# An antibody Fv against a bacterial DUF86 domain-containing protein

An arginine stands next to the amino terminus of the target, a bacterial DUF86 domain-containing protein. It offers a positive charge from a loop beside a largely helical surface, and the starting antibody Fv meets it with acidic side chains.

Target sequence: MRDYKLYLSDILESAKKILDYTKNITYDEFMLDSKTIDAVVRNLEIIGEAANKIPEKITALYPEIPWRSMIGMRNLLVHEYFGVSIKIIWETIKRDIPDLIKKIENINL

Starting Fv: VH: QVQLVQSGGGLVKPGGSLRLSCAASGFTISKQIMSWIRQAPGKGLEWVSDIDPDDSDTEYADFVKGRLTISRDNVKNSMYLHMNSLRVEDTAVYYCARQGISSSVWGQGTLVTVSA VL: EIVMTQSPGTLSLSPGETATLSCRASQMVRRYALAWYQQRRGQAPRLLIYGASDRATDTPDRFRGSGSGTDFILTISRLEPEDFAVYYCQYDGSSPITFGQGTKLEIK

The two are predicted to dock like this:
């Protein structure tokens, strides 16, 4: 039953890796850096995979956390990889990932 | 203020029973993972048991299975450790705790002494 | 079960010095499930470090966690009198949850 604590930790670790990999770079630099894009995409997939494994009894306690968005992004990346805009990935990094980290770290308020 | 206040310890003979109490204030105990951790005199920390949010899904260390039971009373906002068939080696300070990702809240500890 | 082994058992230092405390896991572990606790005499334990290297709420920046795999280090720079306490590492990535046996940091 404590597996969901590990999945929360996986989300948090992967989110922090994404920020680390993309700090101090611009969108134009990101667009041209296929290695960094691949690393970010892999960690977005890990986030969604982990979110999908957290039971509803837990996700219902934290409705402010975007569980469906995380799972949806992973599903899109896995099934329609070339259909995902690099711009959308960048916006996810800049807006959604920092907010997610804050929300996960505040679990057990 | 977020805090856990413990009570219910004491001296008991081997084979005896005891109930430890842990009252929460400043947060809702039923929405948290709650734990019991013990510390024998002069020794280190040892995990005893967890209880999950919302229901009675529980986990226990092997050394206490069948003898100790964790439970929660949502009306009183309290958690309990029901102790039966106590042994001398169960002598310890027992802590209740709320485990967060980046923080934790611990009770002050309750001494249980099991002695003939 | 993952066994956590701490060393040294006791470390004697003076205020202002730097303490280095070691925690070794019996096998490879998920670093993000590795935590450090401080226990001052007569008090309940307090979370210092989570995720091997992230400081918990209200943990001073002189406390630094590091490591991965099987080897983890807590470094305490510029020791203050209140830092002389017992320190435990904890692994919460599997059942049972396990603690190291502790390192006592005592004043020389």
């Amino acid at each position: 039953m404590r597996d969901y604590k590990l999945y929360l930790s996986d989300i948090l670790e992967s989110a922090k890796k994404i920020l680390d990999y993309t700090k101090n770079i611009t969108y134009d630099e990101f667009m041209l850096d296929s290695k960094t894009i691949d690393a970010v995409v892999r960690n977005l997939e890990i986030i969604g995979e982990a979110a999908n494994k957290i039971p509803e009894k837990i996700t219902a306690l934290y409705p402010e956390i975007p569980w469906r968005s995380m799972i949806g992004m992973r599903n899109l990346l896995v099934h329609e990889y070339f259909g995902v805009s690099i711009k959308i990935i960048w916006e996810t990094i800049k807006r959604d990932i920092p907010d997610l980290i804050k929300k996960i770290e505040n679990i057990n308020l | 203020q977020v805090q856990l206040v413990q009570s219910g310890g004491g001296l008991v003979k081997p084979g005896g029973s005891l109930r430890l109490s842990c009252a929460a204030s400043g947060f809702t105990i039923s929405k948290q993972i709650m734990s019991w951790i013990r510390q024998a005199p002069g020794k280190g920390l040892e995990w005893v048991s967890d209880i999950d949010p919302d229901d009675s899904d529980t986990e226990y260390a092997d050394f206490v299975k069948g003898r100790l039971t964790i439970s929660r009373d949502n009306v009183k906002n309290s958690m309990y450790l029901h102790m039966n068939s106590l042994r001398v080696e169960d002598t310890a300070v027992y802590y209740c705790a709320r485990q967060g990702i980046s923080s934790s809240v611990w009770g002050q500890g309750t001494l249980v002494t099991v002695s003939a | 079960e993952i066994v956590m082994t701490q060393s040294p058992g006791t470390l004697s230092l003076s205020p202002g010095e730097t303490a280095t405390l070691s925690c070794r896991a019996s096998q490879m572990v998920r670093r993000y499930a590795l935590a450090w606790y401080q226990q001052r005499r007569g008090q309940a334990p307090r979370l210092l470090i989570y995720g091997a290297s992230d400081r918990a709420t209200d943990t001073p920046d002189r406390f630094r966690g590091s490591g991965s795999g099987t080897d983890f280090i807590l470094t305490i720079s510029r020791l203050e009198p209140e830092d002389f306490a017992v320190y435990y590492c904890q692994y919460d990535g599997s059942s049972p949850i396990t603690f190291g046996q502790g390192t006592k940091l005592e004043i020389k």

All structures and binding outcomes here come from computation, not measurement. Numbering is sequential along each chain. Binder residues are marked heavy or light, and all others belong to the target. Each step edits the parent, the best design so far.

## The polar contacts around the site

Step 1 combines heavy G100E with light A33M, Y50N and D92Q. Carrying these edits, the binder is predicted to bind far less well than the parent. In the parent, light Y50 hydrogen-bonds to target E105 and light D92 forms a salt bridge with K5, while heavy G100 and light A33 only graze the target. The variant cannot be placed reliably, and no single edit can be blamed.

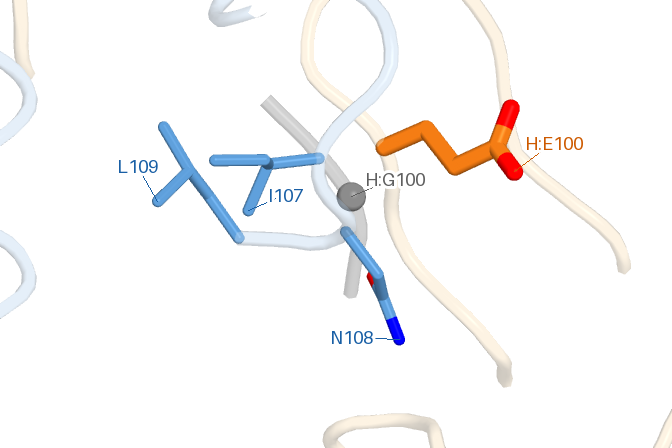
Heavy G100E beside target I107, N108 and L109, with the old side chain gray, the new one orange and target residues blue. Dashes in these pictures mark polar contacts in a single prediction; the discussion ignores those that don't recur across predictions.

Step 2 makes light Y50L alone. Relative to the parent, it is predicted to disfavor complex formation. No dependable structure emerges, but leucine lacks the hydroxyl that this framework tyrosine offers target E105, which suggests that the tyrosine's contact is useful.

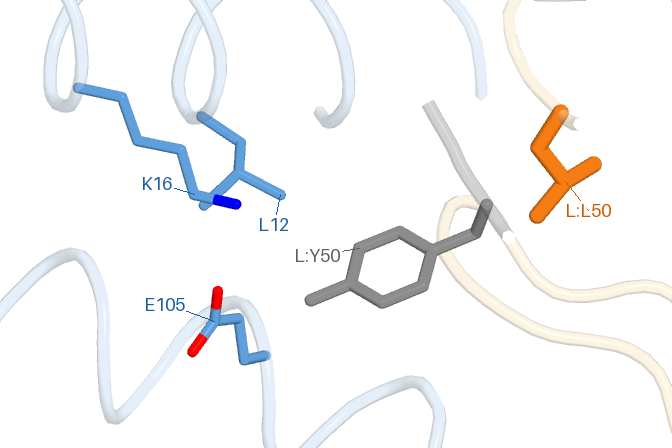
Light Y50L with target L12, K16 and E105.

Step 3 joins heavy K31R to light R30L, R31V and S95D. The variant's affinity is estimated to be far lower than the parent's. Heavy K31 originally rests against target L61, and light R30 lies on L6 while pairing with D10. The other edited positions make little contact. Leucine cannot keep that salt bridge, a plausible cost, although the grouped edits and an uncertain binding geometry leave the cause open.

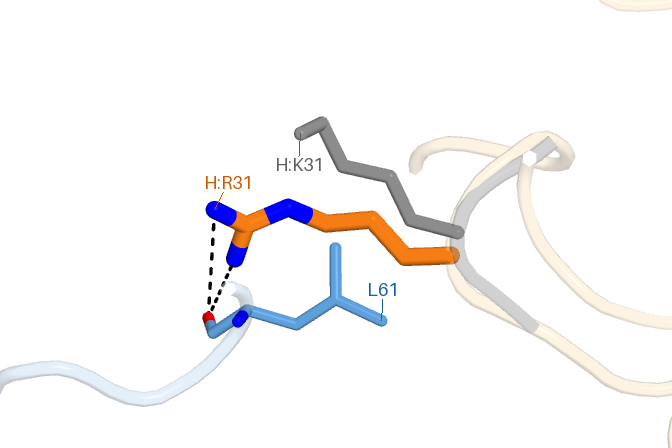
Heavy K31R beside target L61.

## The amino-terminal helix and the chain ends

Step 4 introduces light A33L in CDR-L1. With it, the binder shows better modelled binding than the parent. Alanine scarcely reaches target L6, whereas leucine packs against both L6 and S9, probably filling spare room along the helix. Light R30 also gains a hydrogen bond to the L6 backbone. The edit is carried forward.

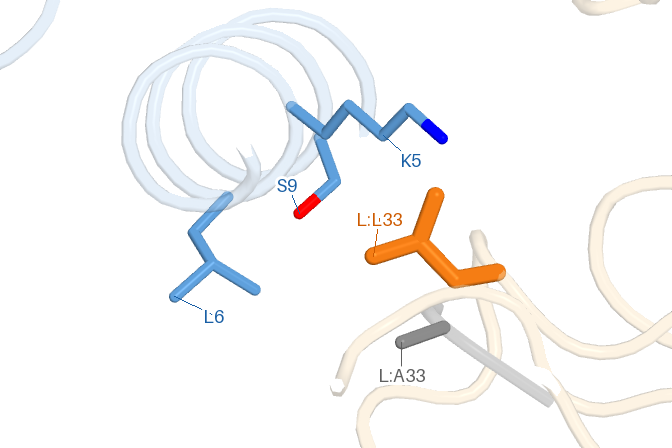
Light A33L with target K5, L6 and S9.

Step 5 makes heavy I33L, Q99F and G100T together with light R31K. Relative to the parent, the set is computed to favor complex formation. Heavy L33 trades target Y4 for R2 and keeps L109, and the backbones of heavy L33 and F99 gain hydrogen bonds to N108. Where glycine made only glancing contact, heavy T100 bonds to the E105 backbone and lies against N106, I107 and N108. Light position 31 still has no steady partner. A closer fit around the target's carboxyl-terminal tail seems the likely benefit, and all four edits are kept.

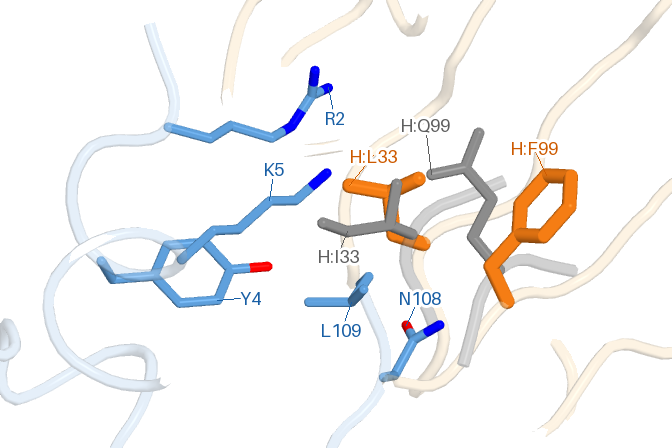
Heavy I33L and Q99F with target R2, Y4, N108 and L109.

Step 6 tries heavy L33E. Its estimated affinity falls below the parent's. Glutamate forms a salt bridge with target R2 but gives up the packing on L109 and the backbone bond to N108. The new charge pair apparently does not repay the lost hold on the tail.

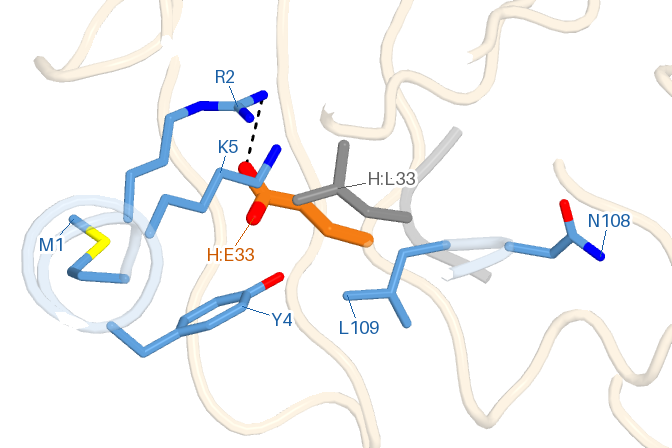
Heavy L33E with target R2, N108 and L109.

Step 7 pairs heavy Q32F with heavy L33G. Carrying both, the binder is predicted to be severely impaired beside the parent. Phenylalanine loosens the contact with target N108, and glycine keeps its backbone bond but has no side chain to lay against R2 or L109. Either loss of packing could contribute.

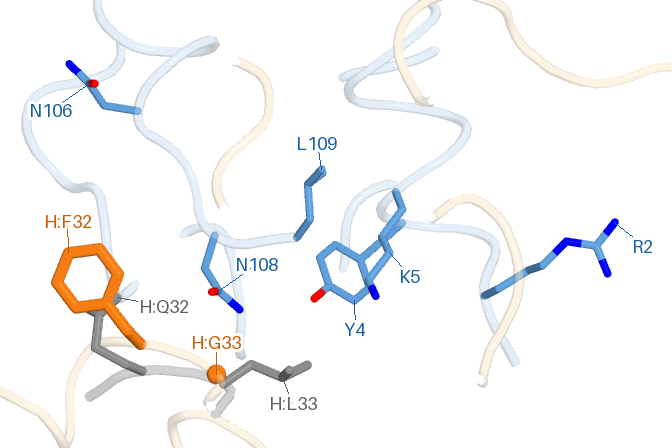
Heavy L33G and Q32F with target R2, N106, N108 and L109.

Step 8 places heavy S102K in CDR-H3. The edit is expected to make the complex less favorable than the parent's. Serine hydrogen-bonds to the backbone of target E105 through both its main chain and its hydroxyl. Lysine still touches E105 and reaches N106 and L109, but those backbone bonds vanish, and heavy L33 releases N108 and L109. The new contacts appear to be a poor exchange.

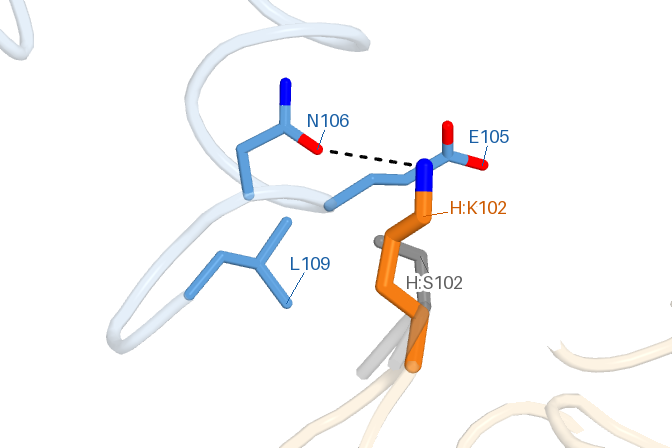
Heavy S102K with target E105, N106 and L109.

Step 9 shortens an amide side chain with heavy Q32N. Affinity is estimated to be close to the parent's. Both residues rest against target N108, so the length difference seems tolerable. The parent stays in place.

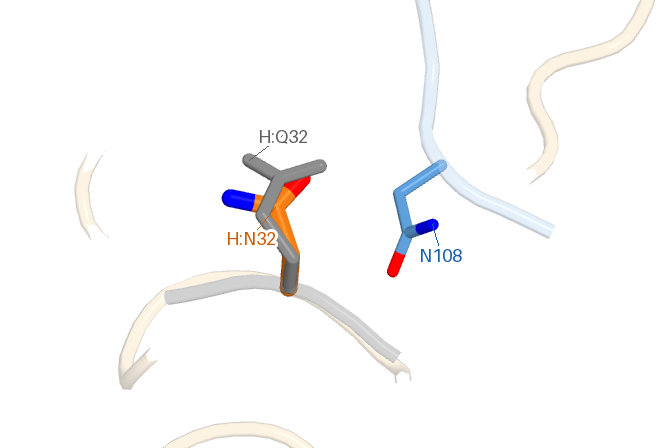
Heavy Q32N beside target N108.

## The light-chain loops along the helix

Step 10 makes light D92N in CDR-L3. With this edit, the binder improves on the parent in predicted binding. The salt bridge to target K5 becomes a hydrogen bond, and packing against L109 persists. Because L109 ends the chain and bears a carboxylate, a neutral amide may suit this spot better than an acid. The edit is retained.

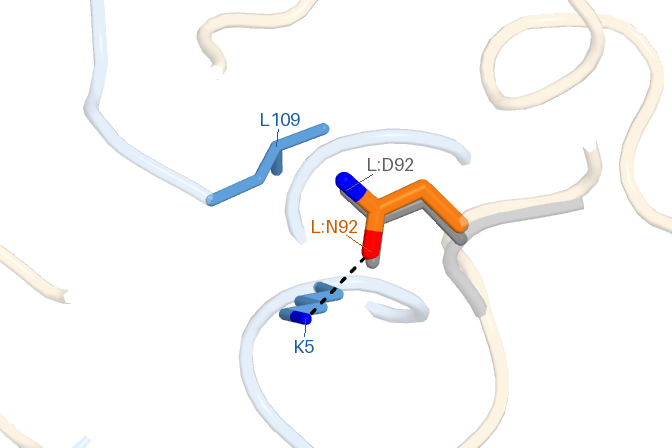
Light D92N with target K5 and L109.

Step 11 combines light Y32M and P96S. Relative to the parent, the pair is modelled as favoring complex formation. Methionine keeps the tyrosine's contacts with target S9, L12 and E13 but leaves K16, and light position 96 has no lasting contact before or after. Nearby, light N92 gains a hydrogen bond to the L109 backbone and the light S94 backbone gains one to K5, while heavy D55 loses its salt bridge to K57. The benefit may therefore be indirect, through a resettling of CDR-L3. Both edits pass into the parent.

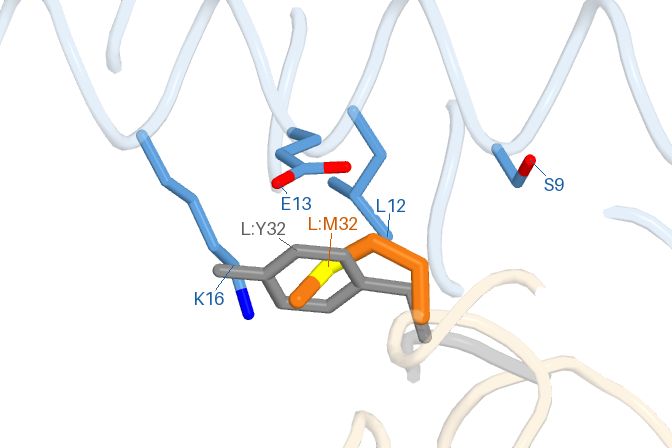
Light Y32M with target S9, L12, E13 and K16.

Step 12 tries light N92Q with light G93Y. The variant's computed affinity is lower than the parent's. Glutamine still bonds to target K5 but merely touches L109, and the tyrosine finds almost nothing to contact. Light S94 and S95 lose their backbone bonds to K5 and R2, suggesting that added bulk at either position displaces the loop.

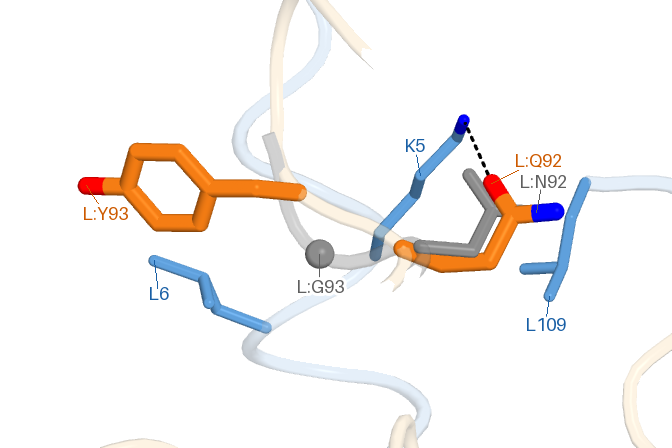
Light N92Q and G93Y with target K5, L6 and L109.

Step 13 makes light N92E alone. Carrying it, the binder is expected to bind far more weakly than the parent. A salt bridge to target K5 returns, but the bond to the L109 backbone goes, as do the backbone bonds of light S94 and S95. Taken together, the variants at light position 92 point to a preference for a short, neutral, polar side chain.

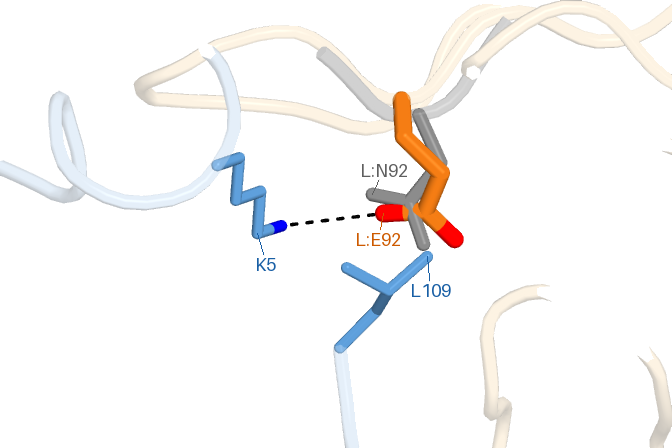
Light N92E with target K5 and L109.

## The heavy-chain loops and their neighbors

Step 14 combines heavy Q32F and T100G with light K31R and L33S. Relative to the parent, these edits are predicted to disfavor the complex strongly. Heavy F32 gains packing on target N108, and light position 31 still only brushes E13. However, heavy G100 surrenders the bond to the E105 backbone and the packing on N106 and I107, while light S33 largely withdraws from K5 and S9. Shrinking both side chains probably costs more than the ring adds.

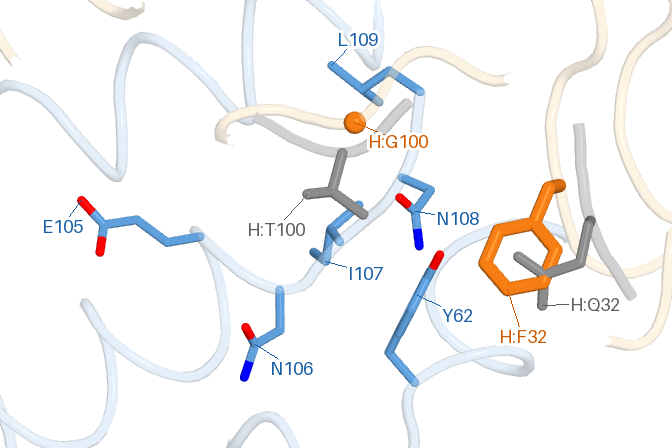
Heavy T100G and Q32F with target E105, N106, I107 and N108.

Step 15 makes heavy L33I and F99L. Affinity is estimated to be lower than the parent's. Both positions keep their backbone bonds to the tail, and isoleucine adds contact with target N108. The cost may lie elsewhere, since heavy T100 loses its bond to E105 and heavy D50 and E59 no longer pack against R2.

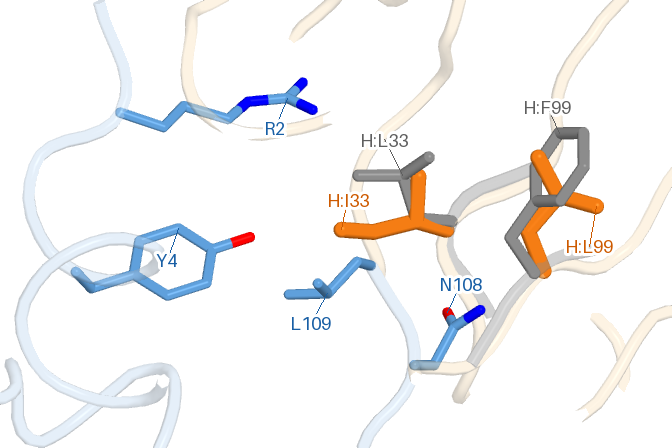
Heavy L33I and F99L with target R2, Y4, N108 and L109.

Step 16 pairs heavy L33A with heavy F99L. With these edits, modelled binding is impaired relative to the parent. Local contacts with target N108 and L109 survive and do not explain the result, although light N92 and S95 lose their bonds to L109 and R2. Heavy F99L is common to this step and the previous one, but neither isolates it.

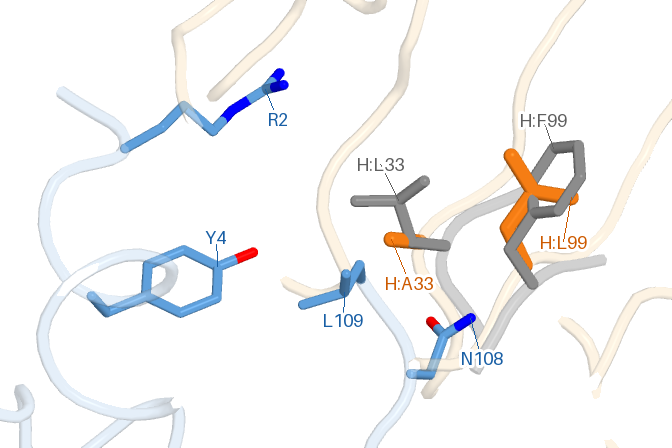
Heavy L33A and F99L with target R2, Y4, N108 and L109.

Step 17 introduces heavy S56T in CDR-H2. The edit is predicted to leave complex formation much as in the parent. Serine only skims target K57 and threonine makes no steady contact, so little seems to be at stake. The edit is not kept.

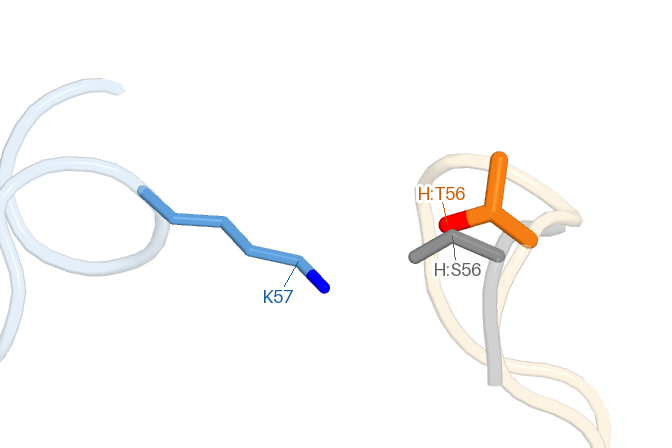
Heavy S56T near target K57.

Step 18 applies heavy S102K to the present parent. The variant's estimated affinity is close to the parent's. Unlike in step 8, lysine preserves the main-chain bond to target E105 and adds a salt bridge with it. This may offset the loss of the hydrogen bonds from the serine hydroxyl and light Y50. The parent is retained.

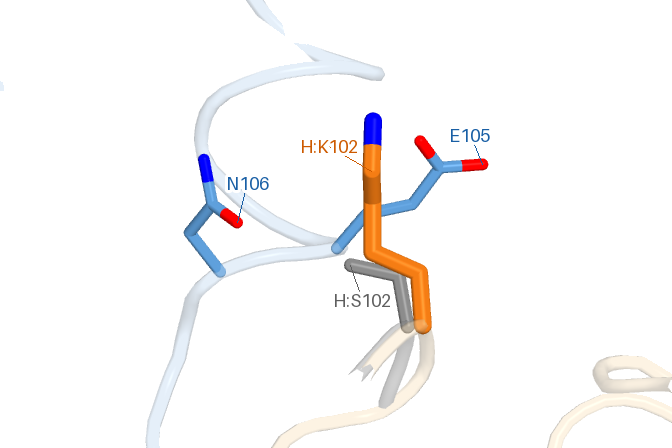
Heavy S102K with target E105 and N106.

## The interface as a whole

The best design comes from step 11 and is predicted to bind far better than the starting Fv. It carries heavy I33L, Q99F and G100T, and light R31K, Y32M, A33L, D92N and P96S.

Final Fv: VH: QVQLVQSGGGLVKPGGSLRLSCAASGFTISKQLMSWIRQAPGKGLEWVSDIDPDDSDTEYADFVKGRLTISRDNVKNSMYLHMNSLRVEDTAVYYCARFTISSSVWGQGTLVTVSA VL: EIVMTQSPGTLSLSPGETATLSCRASQMVRKMLLAWYQQRRGQAPRLLIYGASDRATDTPDRFRGSGSGTDFILTISRLEPEDFAVYYCQYNGSSSITFGQGTKLEIK

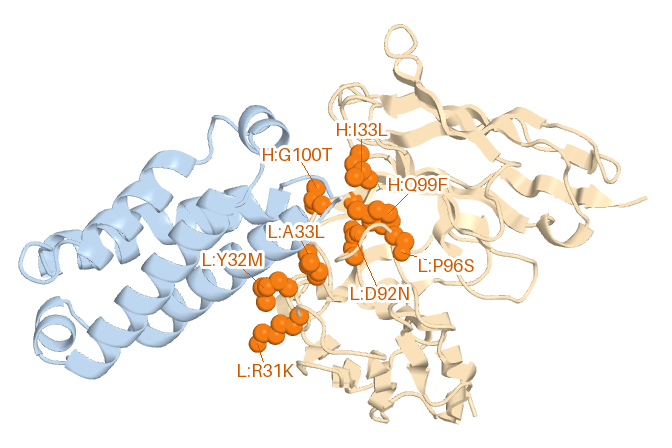
The final complex, with the target pale blue, the binder pale orange and side chains that differ from the start shown as orange spheres.

The predictions favor a binder that holds the target's carboxyl end, from E105 to L109, through backbone hydrogen bonds supported by close packing. Heavy L33, F99 and T100 do this best as a set, with heavy I101 supplying a hydrophobic side chain and heavy S102 and light Y50 offering hydroxyls to E105. Along the amino-terminal helix, the favored design has medium-sized nonpolar residues at light positions 32 and 33, and a short neutral amide at light position 92 between K5 and L109.

Charge pairs remain between heavy D50 and D52 and target R2, between light R30 and target D10, and between light D54 and target K16. An extra salt bridge, however, is no assurance of better predicted binding. The predictions argue against acids at heavy position 33 or light position 92, against leucine in place of light Y50, and against combinations that crowd CDR-L3 or strip away the side chains that lie against the tail and helix.